User: The target is a Trm112 family protein from Nitrosarchaeum sp., possibly a single domain of it: MNKTLIDILACPIDKNHPLELYEIKEKNNVVSEGVLFCPKCSRFYPIIEEIPIMLPDELRNKEQEIEFLTNNKRNLPEKIITMANPWHL

The starting design is an 89-residue minibinder: QDLVEEAIKEFEEMAKNAKYPSMKELYEKAIELARDVKNGGADLEDIRDLYDELADYVDDGDKFDYEDFFSMMSALSELAYILLRRKKQ

Predicted structure:
Amino acid sequence: MNKTLIDILACPIDKNHPLELYEIKEKNNVVSEGVLFCPKCSRFYPIIEEIPIMLPDELRNKEQEIEFLTNNKRNLPEKIITMANPWHL
Amino acid sequence: QDLVEEAIKEFEEMAKNAKYPSMKELYEKAIELARDVKNGGADLEDIRDLYDELADYVDDGDKFDYEDFFSMMSALSELAYILLRRKKQ
């Protein structure tokens, strides 16, 4: 994800801006793995292979995103890992 | 599968209703990419390239519509999830 987009990105559900960025991996000044977090509704949106996955709940894949959280458990705060919407560990 | 064909139909409708020619061009590129995803000829790099074009469009700042931007973000996120699921298999 290009970091300049953080100034524009809003929660797809509630339009809250700004979102919080949690970087897990960076490559050439681009976030290759991370989380965008909406502090208003506590939804998280994974960044995978430089792509922010910003979908409404009905289009998201629970199994894949639970696996994402499991794999990144040590690199994310508890408010995301154990308490985020639409699902958490 | 049907998810890619539904995405193509969504992109076609968005291209038809796009406010600006630059955004219409991006939707048309997304349709081509979605066809390549359907035929097995696309990868995550193709998604990242189009995402970078969308980011550059936002940085230019001249003709920007939030609804088109978030629709394109959602569209690219869907295609990315399809490709990420294939990569795991």
């Amino acid at each position: 994800m290009n970091k300049t987009l953080i100034d524009i990105l809003a929660c797809p559900i509630d339009k809250n801006h700004p979102l919080e960025l949690y970087e897990i991996k960076e490559k050439n000044n681009v976030v290759s793995e991370g989380v965008l977090f909406c502090p208003k509704c506590s939804r998280f949106y994974p960044i995978i292979e430089e792509i922010p996955i910003m979908l409404p709940d009905e289009l998201r894949n629970k199994e894949q995103e639970i696996e994402f959280l499991t794999n990144n458990k040590r690199n994310l705060p508890e408010k995301i890992i154990t308490m985020a919407n639409p699902w958490h560990l | 599968q049907d998810l890619v064909e539904e995405a193509i139909k969504e992109f076609e409708e968005m291209a038809k209703n796009a406010k600006y020619p630059s955004m219409k061009e991006l939707y048309e590129k997304a349709i081509e990419l979605a066809r390549d995803v359907k035929n097995g000829g696309a990868d995550l790099e193709d998604i990242r390239d189009l995402y970078d074009e969308l980011a550059d469009y936002v940085d230019d700042g001249d003709k920007f519509d939030y609804e088109d931007f978030f629709s394109m973000m959602s569209a690219l996120s869907e295609l990315a999830y399809i490709l990420l699921r294939r990569k795991k298999q």

How does it sit on the target?

Advisor: The structures here are computed, and every outcome is inferred from them rather than measured. The binder docks through helices 3 and 4. Its Tyr51, Val58 and Phe69 cover a hydrophobic patch around target Leu5 and Ile8. Ser77 hydrogen-bonds to the backbone of target Pro52 and Met54, while Tyr81 lies against target Ile53 and Leu55. Binder Arg48 and Lys87 form salt bridges with target Glu49.

User: The first trial changes the binder with Leu44→Val, Asp59→His and Ala80→Lys. What happens?

Advisor: Predicted affinity decreases sharply. Originally Leu44 touches target Glu49, Asp59 grazes target Thr4, and Ala80 rests on target Ile51. The variant cannot be placed reliably. A long, charged lysine may fit poorly against isoleucine, but no mutation is isolated. The start remains the running best.

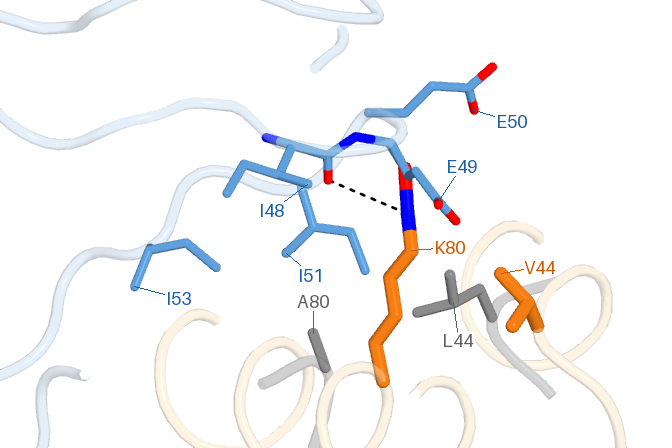
Ala80→Lys and Leu44→Val near target Glu49 and Ile51, with old side chains gray, new ones orange and target residues blue. Each close-up shows one of several predicted models, with close polar atoms joined by dashes; only those that persist from model to model count as bonds in the text.

User: What about Asn17→Ala with Tyr51→Phe?

Advisor: The pair ranks lower and is dropped. Position 17, in helix 1, has no stable target contact either way. Without its hydroxyl, the ring at 51 keeps target Pro52 but trades Leu5 for Ile51. That shift could matter, as could an effect of Ala17 within the binder.

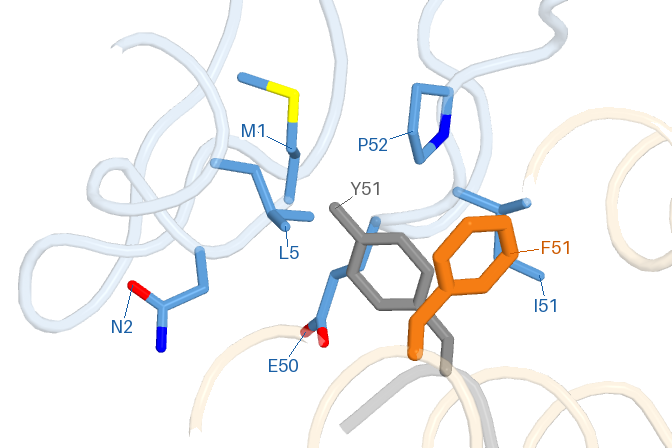
Tyr51→Phe near target Leu5, Ile51 and Pro52.

User: And Glu10→Asp, Tyr57→Lys and Ser74→Val?

Advisor: These are predicted to be helpful, giving a new running best. Positions 10 and 57 stay off the interface. Ser74 only skims the target, whereas valine sets a nonpolar branch against target Pro56. Binder Leu54 also gains target Leu5 and Ile8, though Phe70 loses target Leu9. Better hydrophobic packing is a plausible cause, but the mutations share the credit.

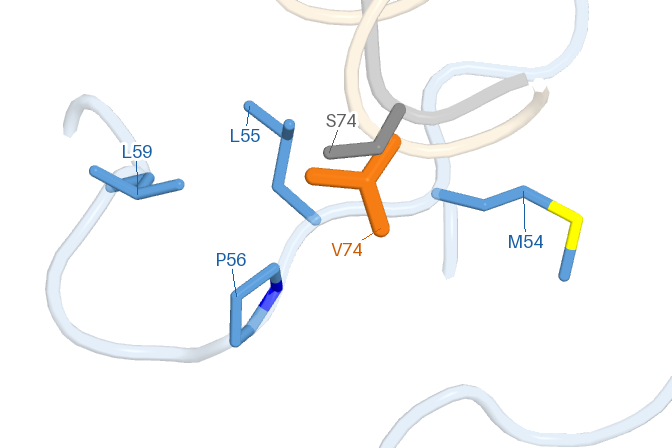
Ser74→Val near target Met54, Leu55 and Pro56.

User: How do Ser77→Ala and Leu84→Lys fare?

Advisor: They are predicted to be very damaging, and neither is kept. No trustworthy pose emerges. Alanine lacks the hydroxyl that Ser77 offers the backbone of target Pro52 and Met54, and lysine brings charge where Leu84 meets target Ile48 and Glu49. Either could be responsible.

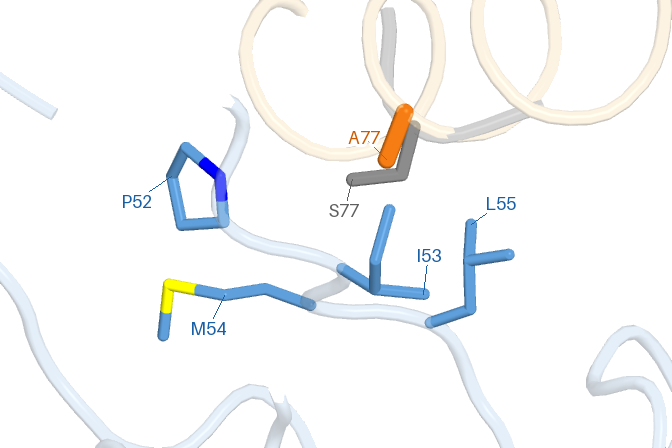
Ser77→Ala beside target Pro52, Ile53, Met54 and Leu55.

User: What do Asp52→Asn and Val58→Asp do?

Advisor: Predicted affinity decreases, so the running best stands. Position 52 just brushes target Asn2 in both forms. Val58 contacts target Thr4 and Ile8; aspartate keeps only Ile8, which binder Leu54 and Phe64 both lose. A carboxylate probably suits this greasy patch poorly.

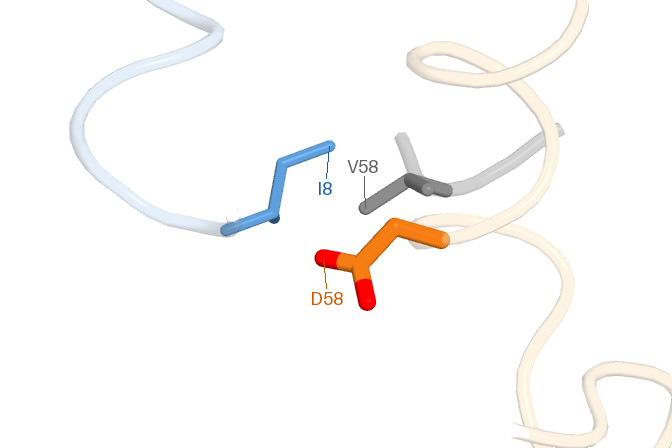
Val58→Asp beside target Ile8, with the old binder overlaid on the new pose.

User: Next come Ile47→Leu and Phe64→Leu.

Advisor: This design ranks higher and becomes the running best. Both positions stay hydrophobic and keep their partners: target Ile51 for 47 in helix 3, and target Ile8 for 64 in the following loop. Binder Phe70 gains target Pro12, while Tyr51 loses target Leu5, and Leu44 and Ala80 lose target Ile51. These mixed changes do not clearly explain the gain.

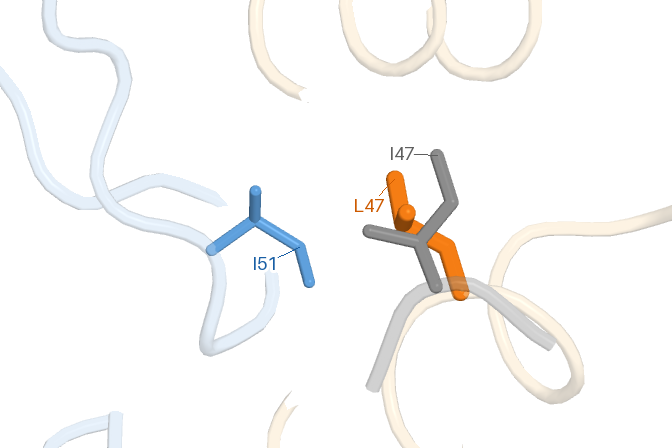
Ile47→Leu beside target Ile51.

User: What follows from Asp59→Gln and Leu84→Arg?

Advisor: A steep decrease in predicted affinity, so both are discarded. In the running best, Asp59 hydrogen-bonds to target Thr4 and Leu84 lies against target Ile48 and Glu49. The variant's placement is too uncertain to read. Both trials with a positive charge at 84 fare badly, hinting that it should stay nonpolar, though each carries another mutation.

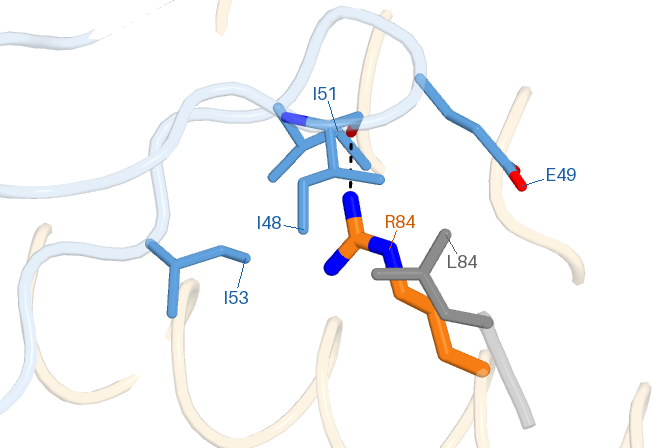
Leu84→Arg near target Ile48 and Glu49.

User: How about Leu54→Ile and Ser77→Asn?

Advisor: The variant ranks far lower and is set aside. Binder Ile54 still touches target Leu5. Asn77 keeps the backbone hydrogen bond to target Met54 but loses the one to Pro52, along with packing against Ile53 and Leu55. Binder Val74 and Tyr81 lose contacts too, suggesting that asparagine is too bulky for this close approach.

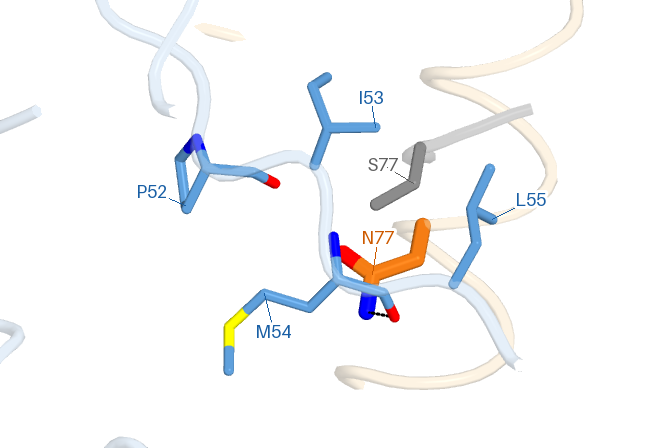
Ser77→Asn beside target Pro52, Ile53, Met54 and Leu55.

User: And Arg48→Glu with Ala55→Val?

Advisor: That combination is predicted to be highly harmful and is not kept. Arg48 forms salt bridges with target Glu49 and Glu50 and bonds to the Glu49 backbone, so glutamate there would likely be repelled. Valine also adds bulk where Ala55 meets target Asn2 and Leu5. With no dependable pose, both explanations remain inferences.

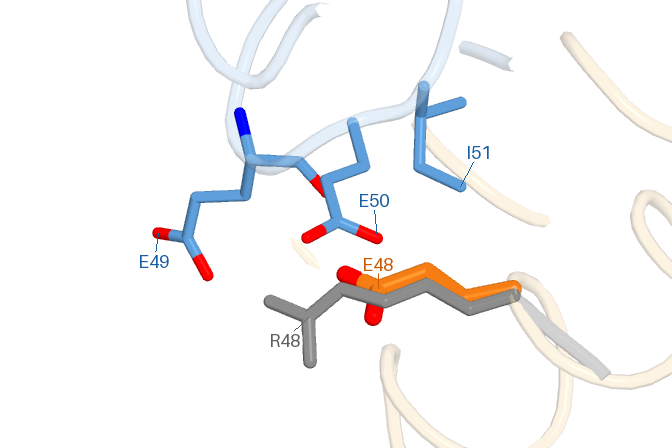
Arg48→Glu near target Glu49, Glu50 and Ile51.

User: What is the result of Leu44→Asn and Glu78→Ser?

Advisor: Predicted affinity decreases greatly, leaving the running best in place. Asn44 turns leucine's packing against target Glu49 into a hydrogen bond and reaches target Ile51, but binder Arg48 loses its salt bridge to Glu49. Position 78 stays marginal, near target Leu55 and Leu59. The new bond may come at the expense of a more useful pairing.

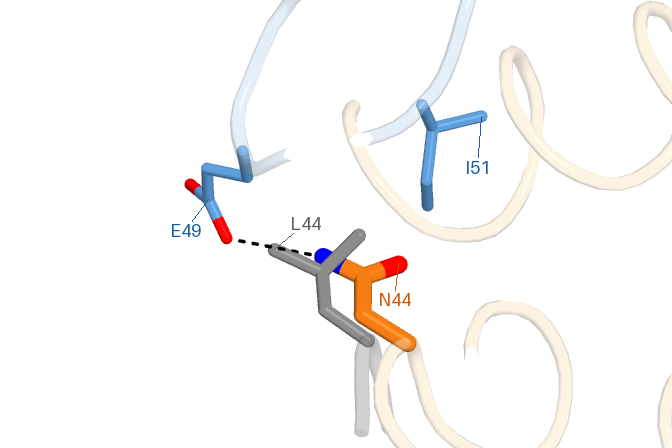
Leu44→Asn beside target Glu49 and Ile51.

User: Now Ala55→Val, Glu78→Pro and Lys87→Arg?

Advisor: They rank much lower, and none is retained. Val55 keeps target Asn2 and Leu5, Arg87 keeps the salt bridge to target Glu49, and Pro78 moves into contact with target Leu55. However, binder Val74 loses target Pro56 and Phe69 loses target Leu9. Proline may distort helix 4, or valine may crowd helix 3 against the target.

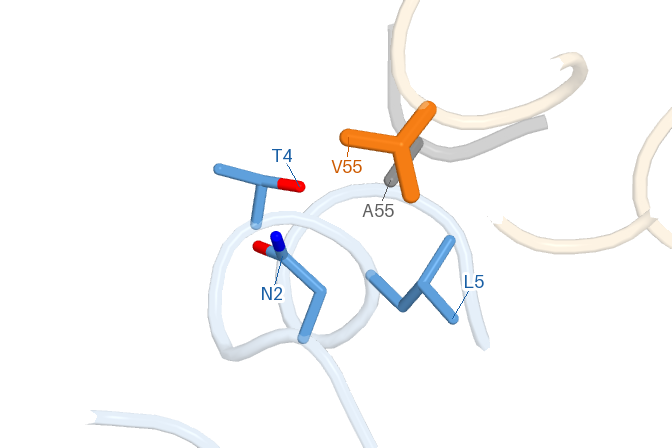
Ala55→Val near target Asn2, Thr4 and Leu5.

User: What about Leu47→Asn, Phe70→Leu and Lys87→Ser?

Advisor: The set is predicted to be severely damaging and is dropped. Asn47 still meets target Ile51, but with a polar group. Phe70 spans target Ala10, Pro12 and Lys15, whereas the smaller leucine reaches only Lys15. Ser87 gives up the salt bridge to target Glu49. Each could contribute.

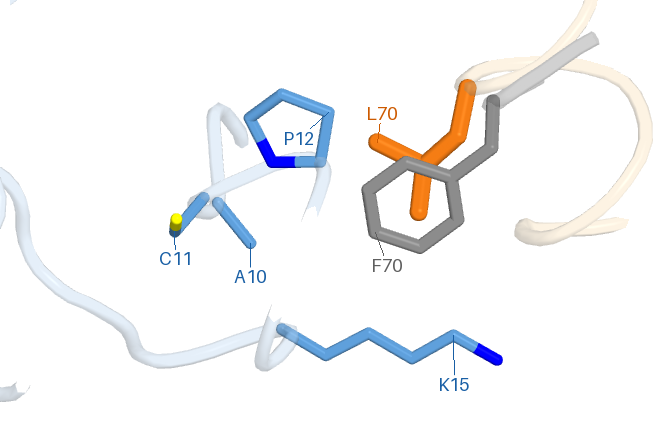
Phe70→Leu near target Ala10, Pro12 and Lys15.

User: How do Asp59→Asn and Leu64→Tyr compare?

Advisor: They rank far below the running best, which stays. Asn59 still touches target Thr4 but loses the hydrogen bond, perhaps because an amide is a weaker acceptor than a carboxylate. Tyr64 only grazes target Ile8, where leucine sits snugly. Both changes seem to loosen the hold on that target helix.

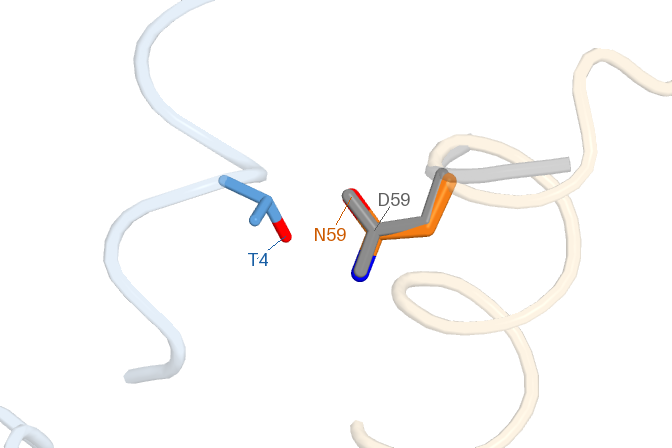
Asp59→Asn beside target Thr4.

User: And Val74→Tyr with Tyr81→Trp?

Advisor: Predicted affinity decreases steeply, so the pair is not adopted. Tyr74 keeps target Pro56 and adds a backbone hydrogen bond to target Pro12. Trp81 keeps target Ile53 and Gln64 and gains Ile48, but gives up Leu55, Asn61 and the hydrogen bond to Glu65. Binder Ser77 loses its bond to target Pro52. This trial cannot say which larger ring is the problem.

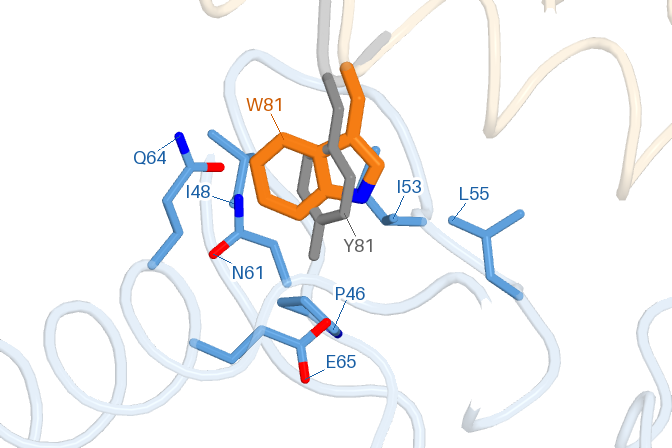
Tyr81→Trp among target Ile48, Ile53, Leu55, Gln64 and Glu65.

User: What do Tyr66→Arg and Lys87→Asn bring?

Advisor: They are predicted to be strongly harmful, and both are left behind. Arg66, in helix 4, preserves tyrosine's hydrogen bond to the backbone of target Ile8. Asn87 loses the salt bridge to target Glu49, and binder Asp59 loses its bond to target Thr4. Those missing polar links may account for the drop.

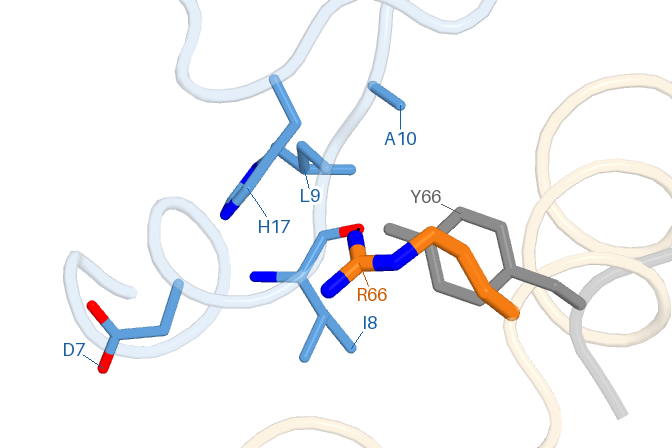
Tyr66→Arg near target Ile8, Leu9 and Ala10.

User: How about Arg48→Tyr and Ala80→Pro?

Advisor: This variant ranks much lower and is discarded. Its docking is unresolved. Tyrosine cannot replace arginine's salt bridges to target Glu49 and Glu50, and proline could kink helix 4 where Ala80 passes lightly over target Ile51 and Ile53.

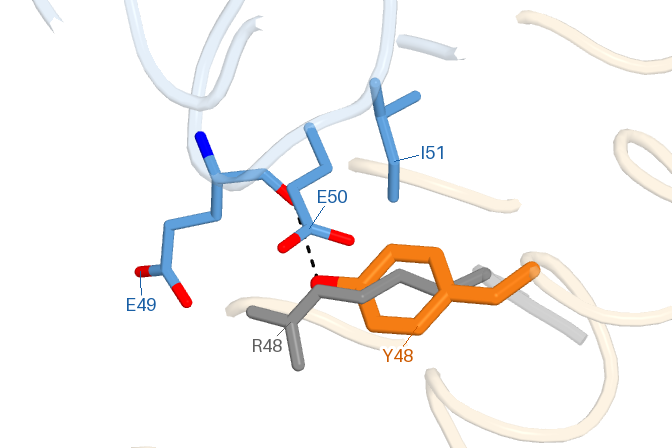
Arg48→Tyr near target Glu49, Glu50 and Ile51.

User: What happens with Tyr51→Phe and Tyr81→Trp?

Advisor: Predicted affinity increases, making this the running best. Phe51 keeps tyrosine's contacts with target Ile51 and Pro52. Trp81 again trades target Leu55, Asn61 and Glu65 for Ile48 while keeping Ile53 and Gln64, and binder Ser77 again loses its bond to target Pro52. The broad indole may suit the isoleucines.

Each mutation appeared earlier in a lower-ranking pair. That points to Tyr74 as the likely trouble alongside Trp81. For Phe51, either Ala17 was costly or the context matters, since Tyr51 has by now already lost target Leu5.

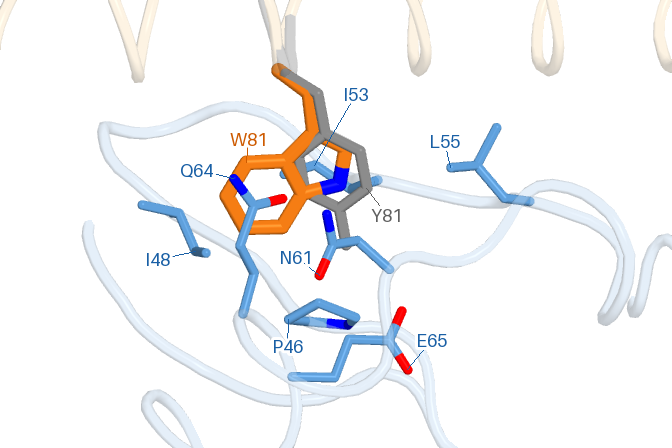
Tyr81→Trp near target Ile48, Ile53 and Gln64.

User: Which design is best overall?

Advisor: That latest one, which ranks far above the start and has a confidently predicted interface. It carries Glu10→Asp, Ile47→Leu, Tyr51→Phe, Tyr57→Lys, Phe64→Leu, Ser74→Val and Tyr81→Trp.

Its sequence is: QDLVEEAIKDFEEMAKNAKYPSMKELYEKAIELARDVKNGGADLEDLRDLFDELADKVDDGDKLDYEDFFSMMVALSELAWILLRRKKQ

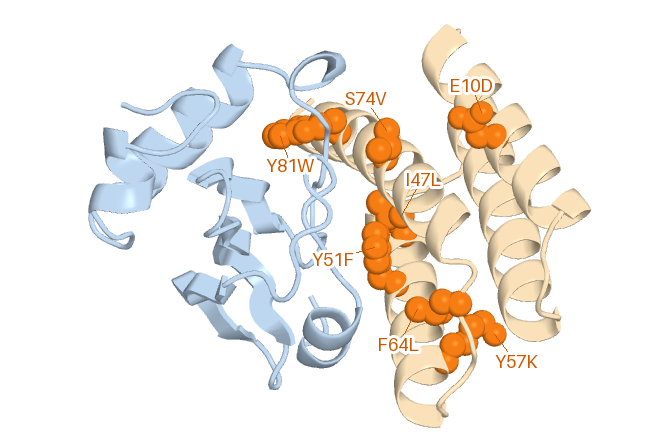
The final complex, with the target pale blue, the binder pale orange and side chains that differ from the start as orange spheres.

User: So what does this target want from a binder?

Advisor: The predictions favor hydrophobic cover with a few well-placed polar groups, though mutations always come in groups, so individual preferences are inferred. The target's Leu5, Ile8 and Leu9 patch suits binder Leu54, Ala55, Val58, Leu64, Phe69 and Met73. Target Ile48, Ile51, Pro52 and Ile53 suit binder Leu47, Phe51, Trp81 and Leu84. Binder Phe70 covers target Pro12, and compact Val74 fits target Pro56.

Among polar contacts, the predictions favor a small hydroxyl at binder 77 for the target's Met54 backbone and aspartate at 59 for target Thr4. They also favor positive charges: binder Arg48 for target Glu49 and Glu50, Lys87 for Glu49, and Lys88 for Glu67.

They disfavor removing the positive charge at binder 48 or 87, adding charge at 58, 80 or 84, putting asparagine at 44 or 47, enlarging 55, 74 or 77, and placing proline within helix 4.